Fitting a minibinder to a phage tail protein

An arginine in a loop near the end of the chain stands out on this phage tail protein from Enterobacteriaceae, where the rest of the binding site lies on strands. The binder is a 90-residue miniprotein that addresses the site mainly through its third helix. All the structures and binding effects here come from computational prediction, not from measurements at the bench.

The target sequence is: MNLTENVKVSTLSVLNNIQPVTNSLSTGRGRDVFSLVTFDYQLEAANYSGNSRLKGQFNMEFLVSPMPGNKQPLSGYDEIVQYFDDNYLPVFIGNNINVLWVNYGSSTLITDKTTGSSSIVFTINIEAIEKRI

The starting binder is: SRRMEEMLRELVRLAKRFFPGDPARAEAVEKIEEYLEKGDEVTEEDDMDLFDTLIFLESRGKNLLANDPDVDKEEAERFIEIAKEAQDML

In silico complex, binder last:
Amino acid sequence: MNLTENVKVSTLSVLNNIQPVTNSLSTGRGRDVFSLVTFDYQLEAANYSGNSRLKGQFNMEFLVSPMPGNKQPLSGYDEIVQYFDDNYLPVFIGNNINVLWVNYGSSTLITDKTTGSSSIVFTINIEAIEKRI
Amino acid sequence: SRRMEEMLRELVRLAKRFFPGDPARAEAVEKIEEYLEKGDEVTEEDDMDLFDTLIFLESRGKNLLANDPDVDKEEAERFIEIAKEAQDML
């Protein structure tokens, strides 16, 4: 399995499971939409005694857009980071990824001045190695 | 080897100083200390577990060096180098 694809899929899987505690049943208007905007990575081999595993640095930028009909996302940046930090590990392990480091870099609020609707741009940067067989 | 053991003890000393209270560092240190206790009884699985631990510590050291403006850069670079050299010796 390709480490790069597994990191991307695992990260999006965690983010797409976010449900705000106070709002999941209250609107019926759908959910926040997470989109991967930028995916930059560097790979290298980690070799032990003839066994080669891939290790990489994965820098990801995401956009979270508000639910249709809302002026802002249901989840704020702090809630997104807290949820990811609390929930990523079993998902990555289940996809044969050992995470070495997670960095929650930055966030930027983007407001459409015509509609007043806001979106959040944020980063999650991951250093990871393939799980040992 | 005696050289490997000296390197691992120095790595533990630096890890405890650089990452106080870090549960993942505590686990990594425990793995190294268990490895050192086994001496001649280490297995190939123990060597593989050590290799993974060294990869983890190298990552921690690189991120410390990159993100902590107050860290002693020479000591952080030393930590990273020990972790890398130990990987190569396995």

That arginine is the target's Arg132, and it initially forms salt bridges with the binder's Glu45, Asp49 and Asp52. Nearby, the binder's Met48 and Phe51 rest against target Tyr48. Farther along the helix, Ile55 and Ser59 meet target Leu100, while Arg60 and Asn63 meet target Trp101. Each round makes replacements in the binder and is judged against the current lead, the best design up to that point.

The first round changes isoleucine 55 to threonine, and computed binding goes down sharply. Isoleucine lies against the target's Leu100, whereas the variant cannot be placed reliably on the target. A smaller, polar side chain probably covers that leucine poorly.

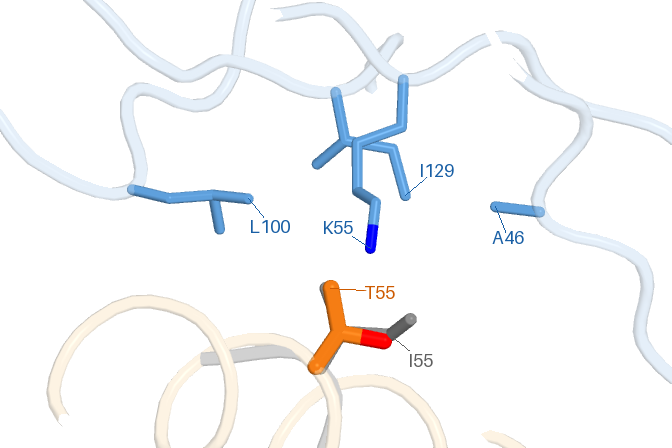
Isoleucine 55 to threonine near target Lys55, Leu100 and Ile129, with the old side chain gray, the new one orange and target residues blue. These views use one predicted model apiece and draw its polar contacts as dashes; some don't hold up in repeat predictions, and the text doesn't count them.

Changing aspartate 47 to asparagine together with methionine 48 to glutamine is predicted to be beneficial. Both positions keep their packing on target Tyr48. Glutamine also preserves methionine's packing and backbone hydrogen bond with target Arg132 and adds a side-chain hydrogen bond to it, while binder Glu44 now engages Tyr48. An amide of about methionine's length plausibly suits this partly polar surface, although credit cannot be divided between the replacements. The pair becomes the current lead.

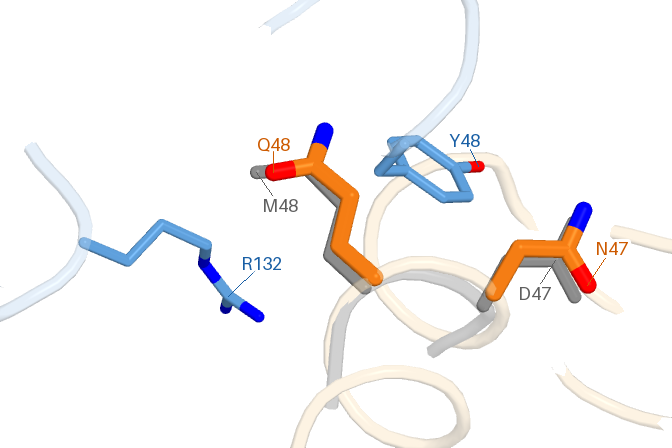
Aspartate 47 to asparagine and methionine 48 to glutamine, with target Tyr48 and Arg132.

Aspartate 40 to glycine is expected to enhance affinity, and it is carried forward. Neither residue, sitting in a binder loop, makes a lasting contact with the target. Elsewhere, binder Phe56 settles against target Leu100, and binder Glu58 loses a salt bridge with target Lys55. Glycine's backbone freedom may let the third helix seat differently, but any such effect is indirect.

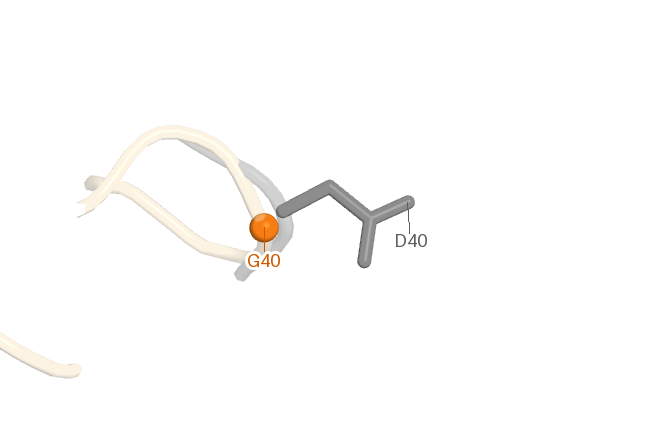
Aspartate 40 to glycine, with no target residue near enough to draw.

With glutamate 58 to aspartate, computed binding goes down. The glutamate only grazes target Lys55, and the shorter acid has no stable partner. Binder Phe56, Ser59 and Arg60 give up interactions with target Leu100 and Trp101, though Arg60 gains packing on the tryptophan. Aspartate is less favorable in helices, which may unsettle this stretch.

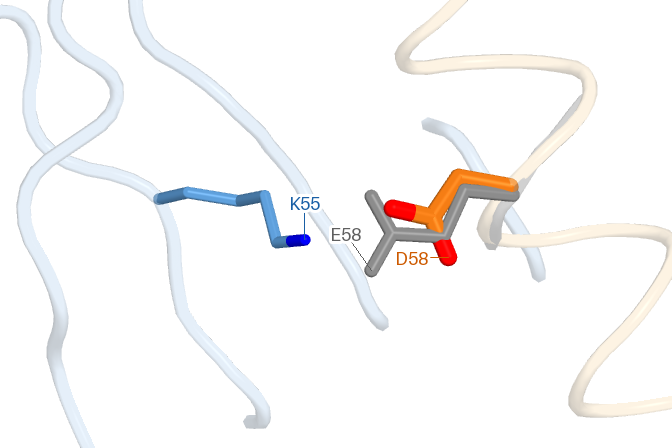
Glutamate 58 to aspartate beside target Lys55.

The next round combines glutamine 48 to phenylalanine with aspartate 52 to glutamate, and is predicted to be strongly deleterious. No dependable complex emerges. Phenylalanine cannot supply glutamine's side-chain hydrogen bond to target Arg132, and the longer acid may misalign the salt bridges to that residue and target Arg53. Either replacement could be responsible.

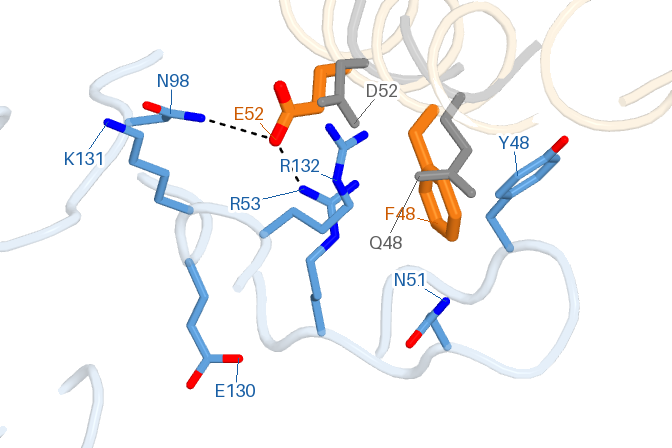
Glutamine 48 to phenylalanine and aspartate 52 to glutamate, near target Tyr48, Arg53 and Arg132.

Serine 59 to asparagine is expected to reduce affinity greatly. In the current lead, the serine nestles against target Leu100 and hydrogen bonds to target Trp101 and Glu127. With asparagine the binder's placement becomes uncertain, suggesting that the spot has room for a hydroxyl but not for a bulkier amide.

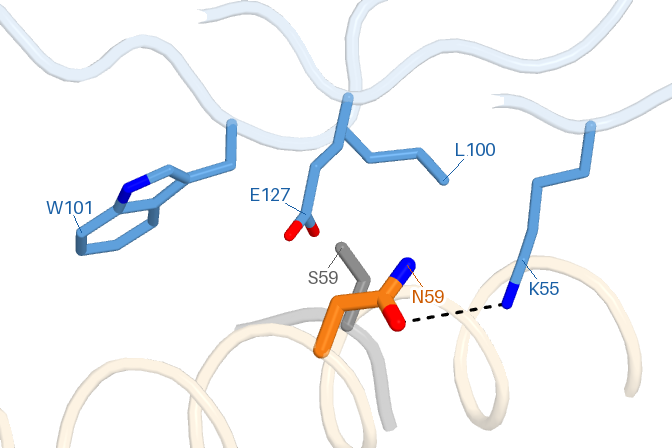
Serine 59 to asparagine among target Lys55, Leu100, Trp101 and Glu127.

Glutamate 58 to lysine is predicted to be deleterious. The lysine finds no lasting partner, and binder Glu44 stops packing on target Tyr48, although binder Gln48 gains a hydrogen bond to target Asn51. Positive charge near the target's Lys55 may be unwelcome. Since aspartate also falls short, glutamate seems to offer a useful combination of charge, length and helical preference.

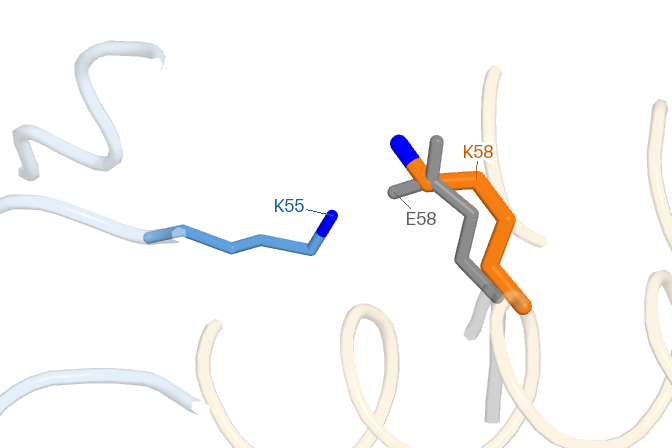
Glutamate 58 to lysine beside target Lys55.

When the replacement is glutamine 48 to asparagine, computed binding drops steeply. The shorter amide still packs on and hydrogen bonds to target Arg132, but loses the backbone hydrogen bond and leaves target Tyr48. The binder shifts, making new contacts around Arg132 while its Glu44 and Asn47 also release the tyrosine. Glutamine's extra methylene apparently lets it span both target residues.

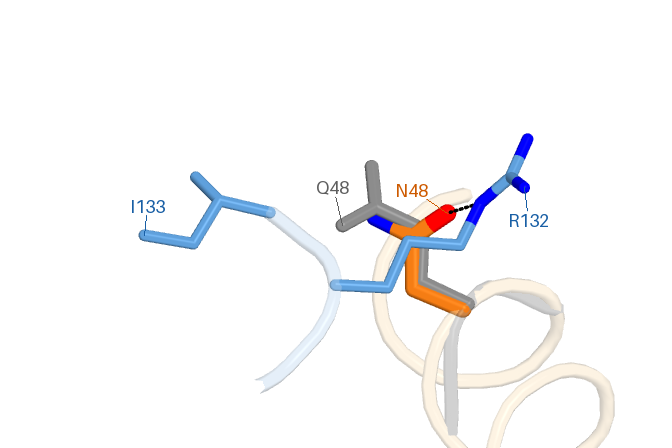
Glutamine 48 to asparagine near target Arg132 and Ile133, with the old binder laid onto the new pose.

Pairing asparagine 67 to serine with leucine 90 to isoleucine is expected to reduce affinity. Position 67 loses a faint contact with target Asn103, while the terminal isoleucine lies on target Tyr48 as leucine did. Binder Phe56 leaves target Leu100, and the hydrogen bonds around target Trp101 rearrange. These modest local changes do not clearly explain the loss or show which replacement causes it.

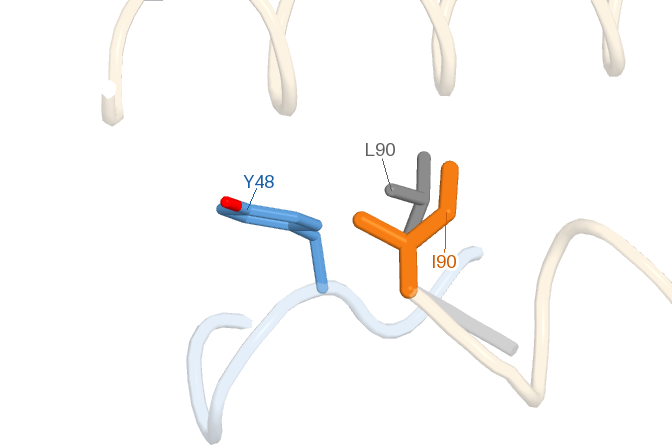
Leucine 90 to isoleucine beside target Tyr48.

Computed binding goes down with phenylalanine 51 to glutamine. The ring spreads across the target's Ala46, Asn47 and Tyr48, whereas glutamine reaches only the tyrosine. The binder's Glu44 and Asn47 lose their packing there too, although its Ile55 picks up target Ile129. A broad, flat side chain seems the better cover for this strand.

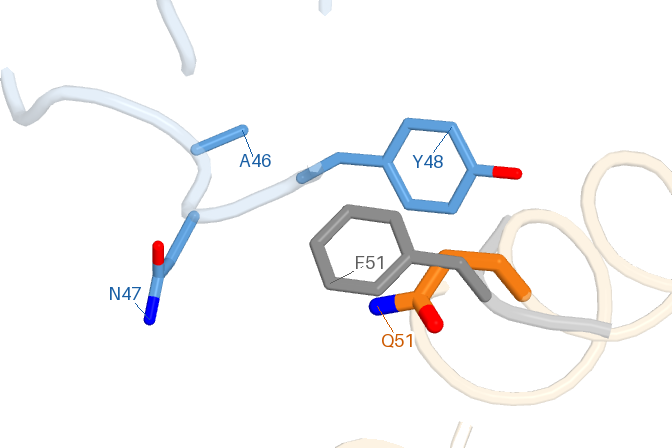
Phenylalanine 51 to glutamine against target Ala46, Asn47 and Tyr48.

Serine 59 to valine is predicted to be deleterious. Valine packs against target Leu100 and Glu127 but has no hydroxyl for the hydrogen bonds to Trp101 and Glu127. Binder Asn63 also switches its hydrogen bond from target Asn103 to Trp101. Together with the asparagine result, this suggests that the position needs both small size and hydrogen bonding.

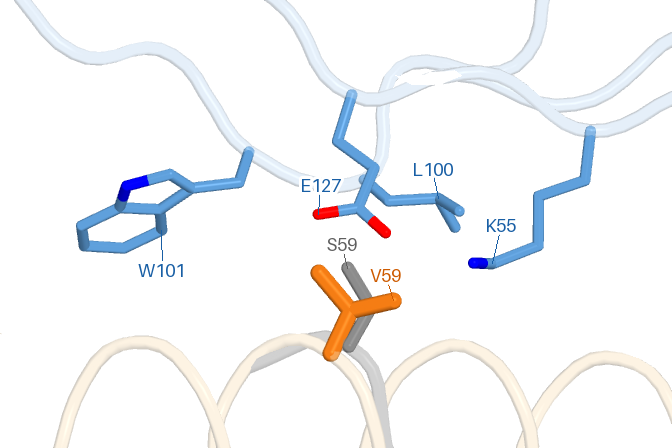
Serine 59 to valine among target Leu100, Trp101 and Glu127.

For phenylalanine 51 to isoleucine, the expected reduction in affinity is large. Like glutamine, isoleucine touches target Tyr48 but misses target Ala46 and Asn47. Binder Ile55 and Gln87 come against the tyrosine as binder Glu44 and Asn47 leave it. Hydrophobicity alone does not seem to substitute for the ring's shape and reach.

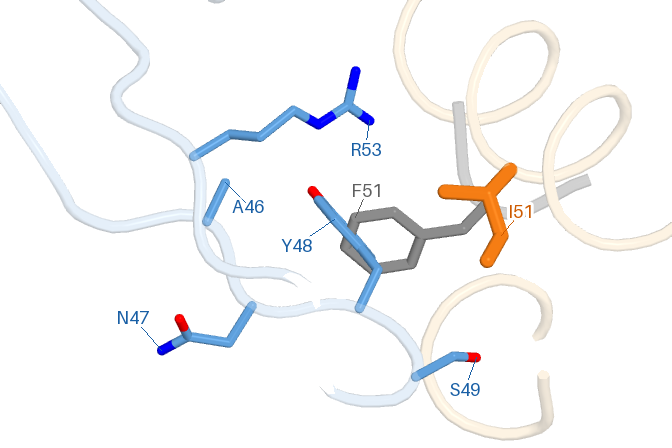
Phenylalanine 51 to isoleucine against target Ala46, Asn47 and Tyr48.

Making glutamate 45 to serine and aspartate 52 to asparagine together sends computed binding far down, and no trustworthy binding mode remains. Glu45 by now only brushes target Arg132, whereas Asp52 bridges target Arg53 and Arg132. Neutralizing that aspartate is the likelier cause, though this round removes both charges and cannot separate them.

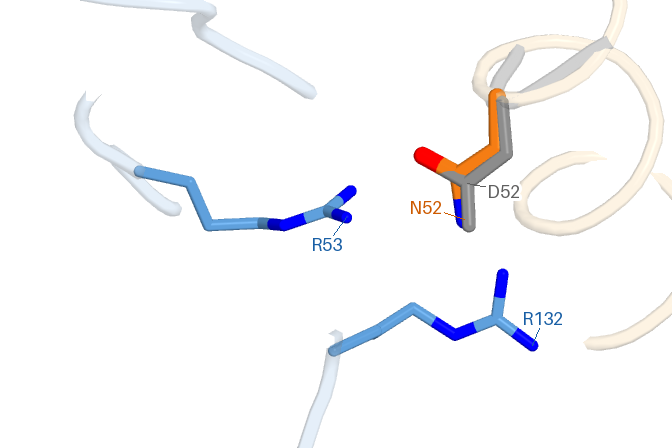
Aspartate 52 to asparagine near target Arg53 and Arg132, with the variant laid onto the earlier design's pose.

Glutamine 48 to threonine is predicted to be highly deleterious. Where glutamine links target Tyr48 and Arg132, the threonine variant yields no convincing arrangement on the target. Being short and branched, it probably cannot cover the distance. That would fit the loss with asparagine and the tolerance of the long methionine in the starting binder.

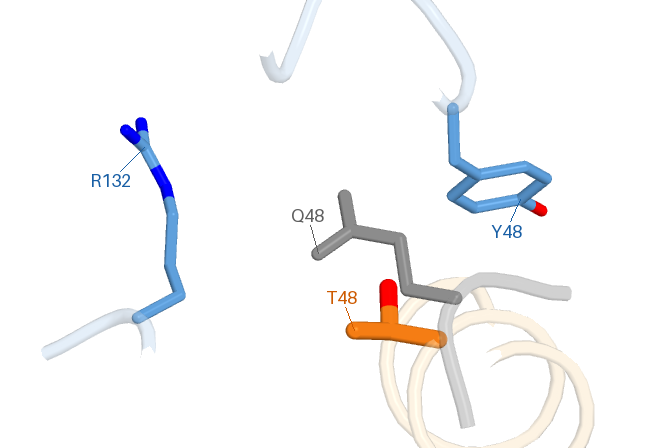
Glutamine 48 to threonine with target Tyr48 and Arg132.

With arginine 60 to asparagine, computed binding goes up, and this design becomes the current lead. Asparagine retains the hydrogen bond to the backbone of target Leu100 and adds packing on target Trp101, while binder Asn47 slips off target Tyr48. A compact amide may satisfy the backbone with less flexibility to give up than a long arginine has.

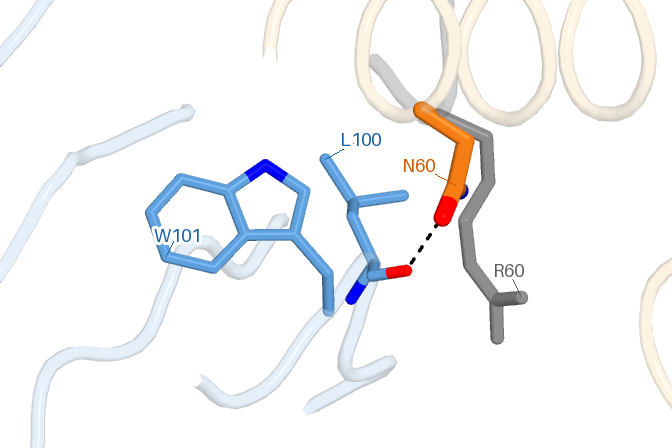
Arginine 60 to asparagine beside target Leu100 and Trp101.

Isoleucine 55 to methionine is expected to reduce affinity substantially. Methionine trades target Leu100 for target Ile129, and the hydrogen bonds from binder Ser59 to target Trp101 and from binder Asn63 to target Asn103 disappear. Contacts gained elsewhere do not compensate. Read alongside threonine, this points to a need for a compact, fully nonpolar side chain against Leu100.

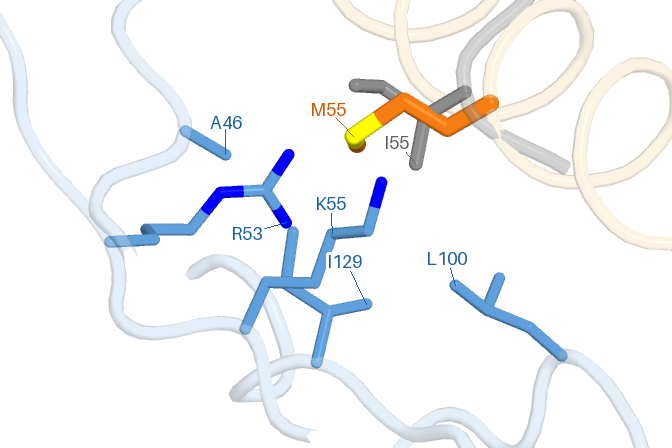
Isoleucine 55 to methionine near target Lys55, Leu100 and Ile129.

Asparagine 63 to glutamate lowers computed binding markedly. Yet glutamate still packs on target Trp101 and hydrogen bonds to target Asn103, and binder Ile55 adds a contact with target Ile129. The contacts do not explain the result, though placing a charge against the tryptophan could carry a desolvation cost.

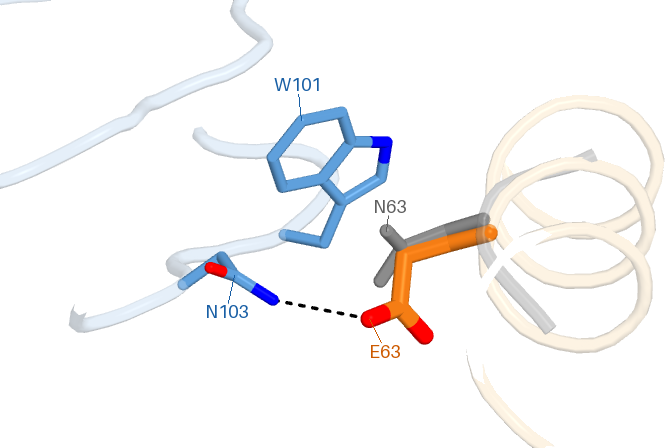
Asparagine 63 to glutamate beside target Trp101 and Asn103.

The predicted effect of aspartate 52 to tyrosine is severely deleterious. Tyrosine hydrogen bonds to the target's Arg53 and to the backbone of Glu130 and Arg132, and packs on its Ile129 and Lys131. However, the salt bridges are gone, and binder Gln48 loses its hold on Arg132. A short acid appears to fit between the arginines better than a bulky ring, consistent with the paired rounds that lengthen or neutralize it.

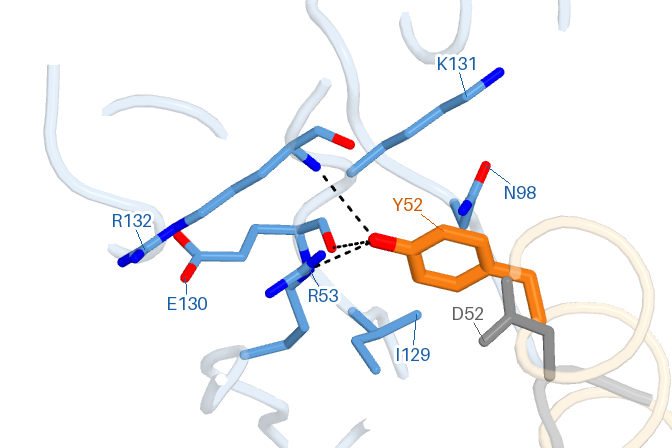
Aspartate 52 to tyrosine near target Arg53, Ile129, Glu130, Lys131 and Arg132.

Combining phenylalanine 51 to leucine with asparagine 60 to phenylalanine is expected to reduce affinity a great deal. Leucine keeps only target Tyr48, as the other substitutes at 51 do. The new phenylalanine rests on target Trp101 but forfeits the hydrogen bond to Leu100's backbone. The binder moves, its Glu44 leaves Tyr48, and its Gln48 loses a hydrogen bond to target Arg132. Both replacements could contribute.

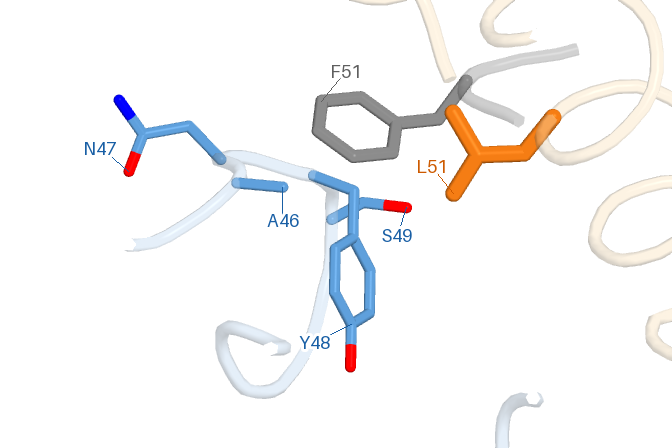
Phenylalanine 51 to leucine against target Ala46, Asn47 and Tyr48.

The best design overall carries aspartate 40 to glycine, aspartate 47 to asparagine, methionine 48 to glutamine and arginine 60 to asparagine. Its predicted binding is far better than the starting binder's, and its interface is modelled with confidence.

Its sequence is: SRRMEEMLRELVRLAKRFFPGDPARAEAVEKIEEYLEKGGEVTEEDNQDLFDTLIFLESNGKNLLANDPDVDKEEAERFIEIAKEAQDML

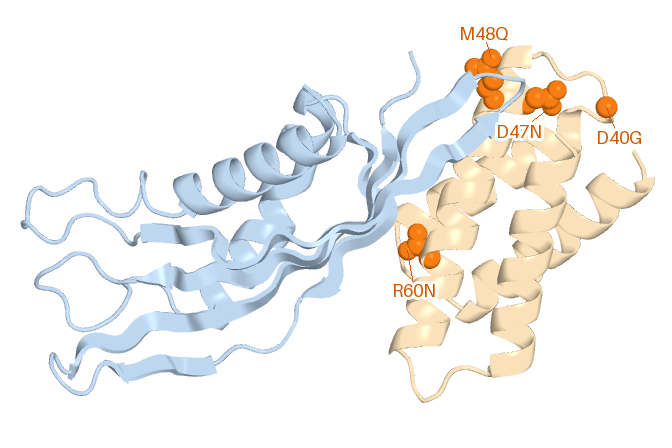
The whole final complex, with the target pale blue, the binder pale orange and side chains that differ from the start as orange spheres.

For this target, the predictions favor a helix that pairs charge at one end with close packing and neutral hydrogen bonds at the other. Around target Arg132, they favor acidic Asp49 and Asp52 on the binder, with the latter also reaching target Arg53. Binder position 48 needs length to span target Arg132 and Tyr48, and glutamine adds a hydrogen bond. Position 51 does best with an aromatic ring across target Ala46 to Tyr48, with binder Glu44 also holding the tyrosine.

At target Leu100 and Trp101, the predictions favor nonpolar Ile55 and Phe56 on the binder, a small hydroxyl at 59, and asparagines at 60 and 63. Glycine in the loop at 40 and glutamate at 58 are also preferred, despite little or no direct contact. They argue against shortening 48, removing the ring at 51, giving up the short acid at 52, putting a polar or long flexible residue at 55, enlarging 59, or placing an acid at 63.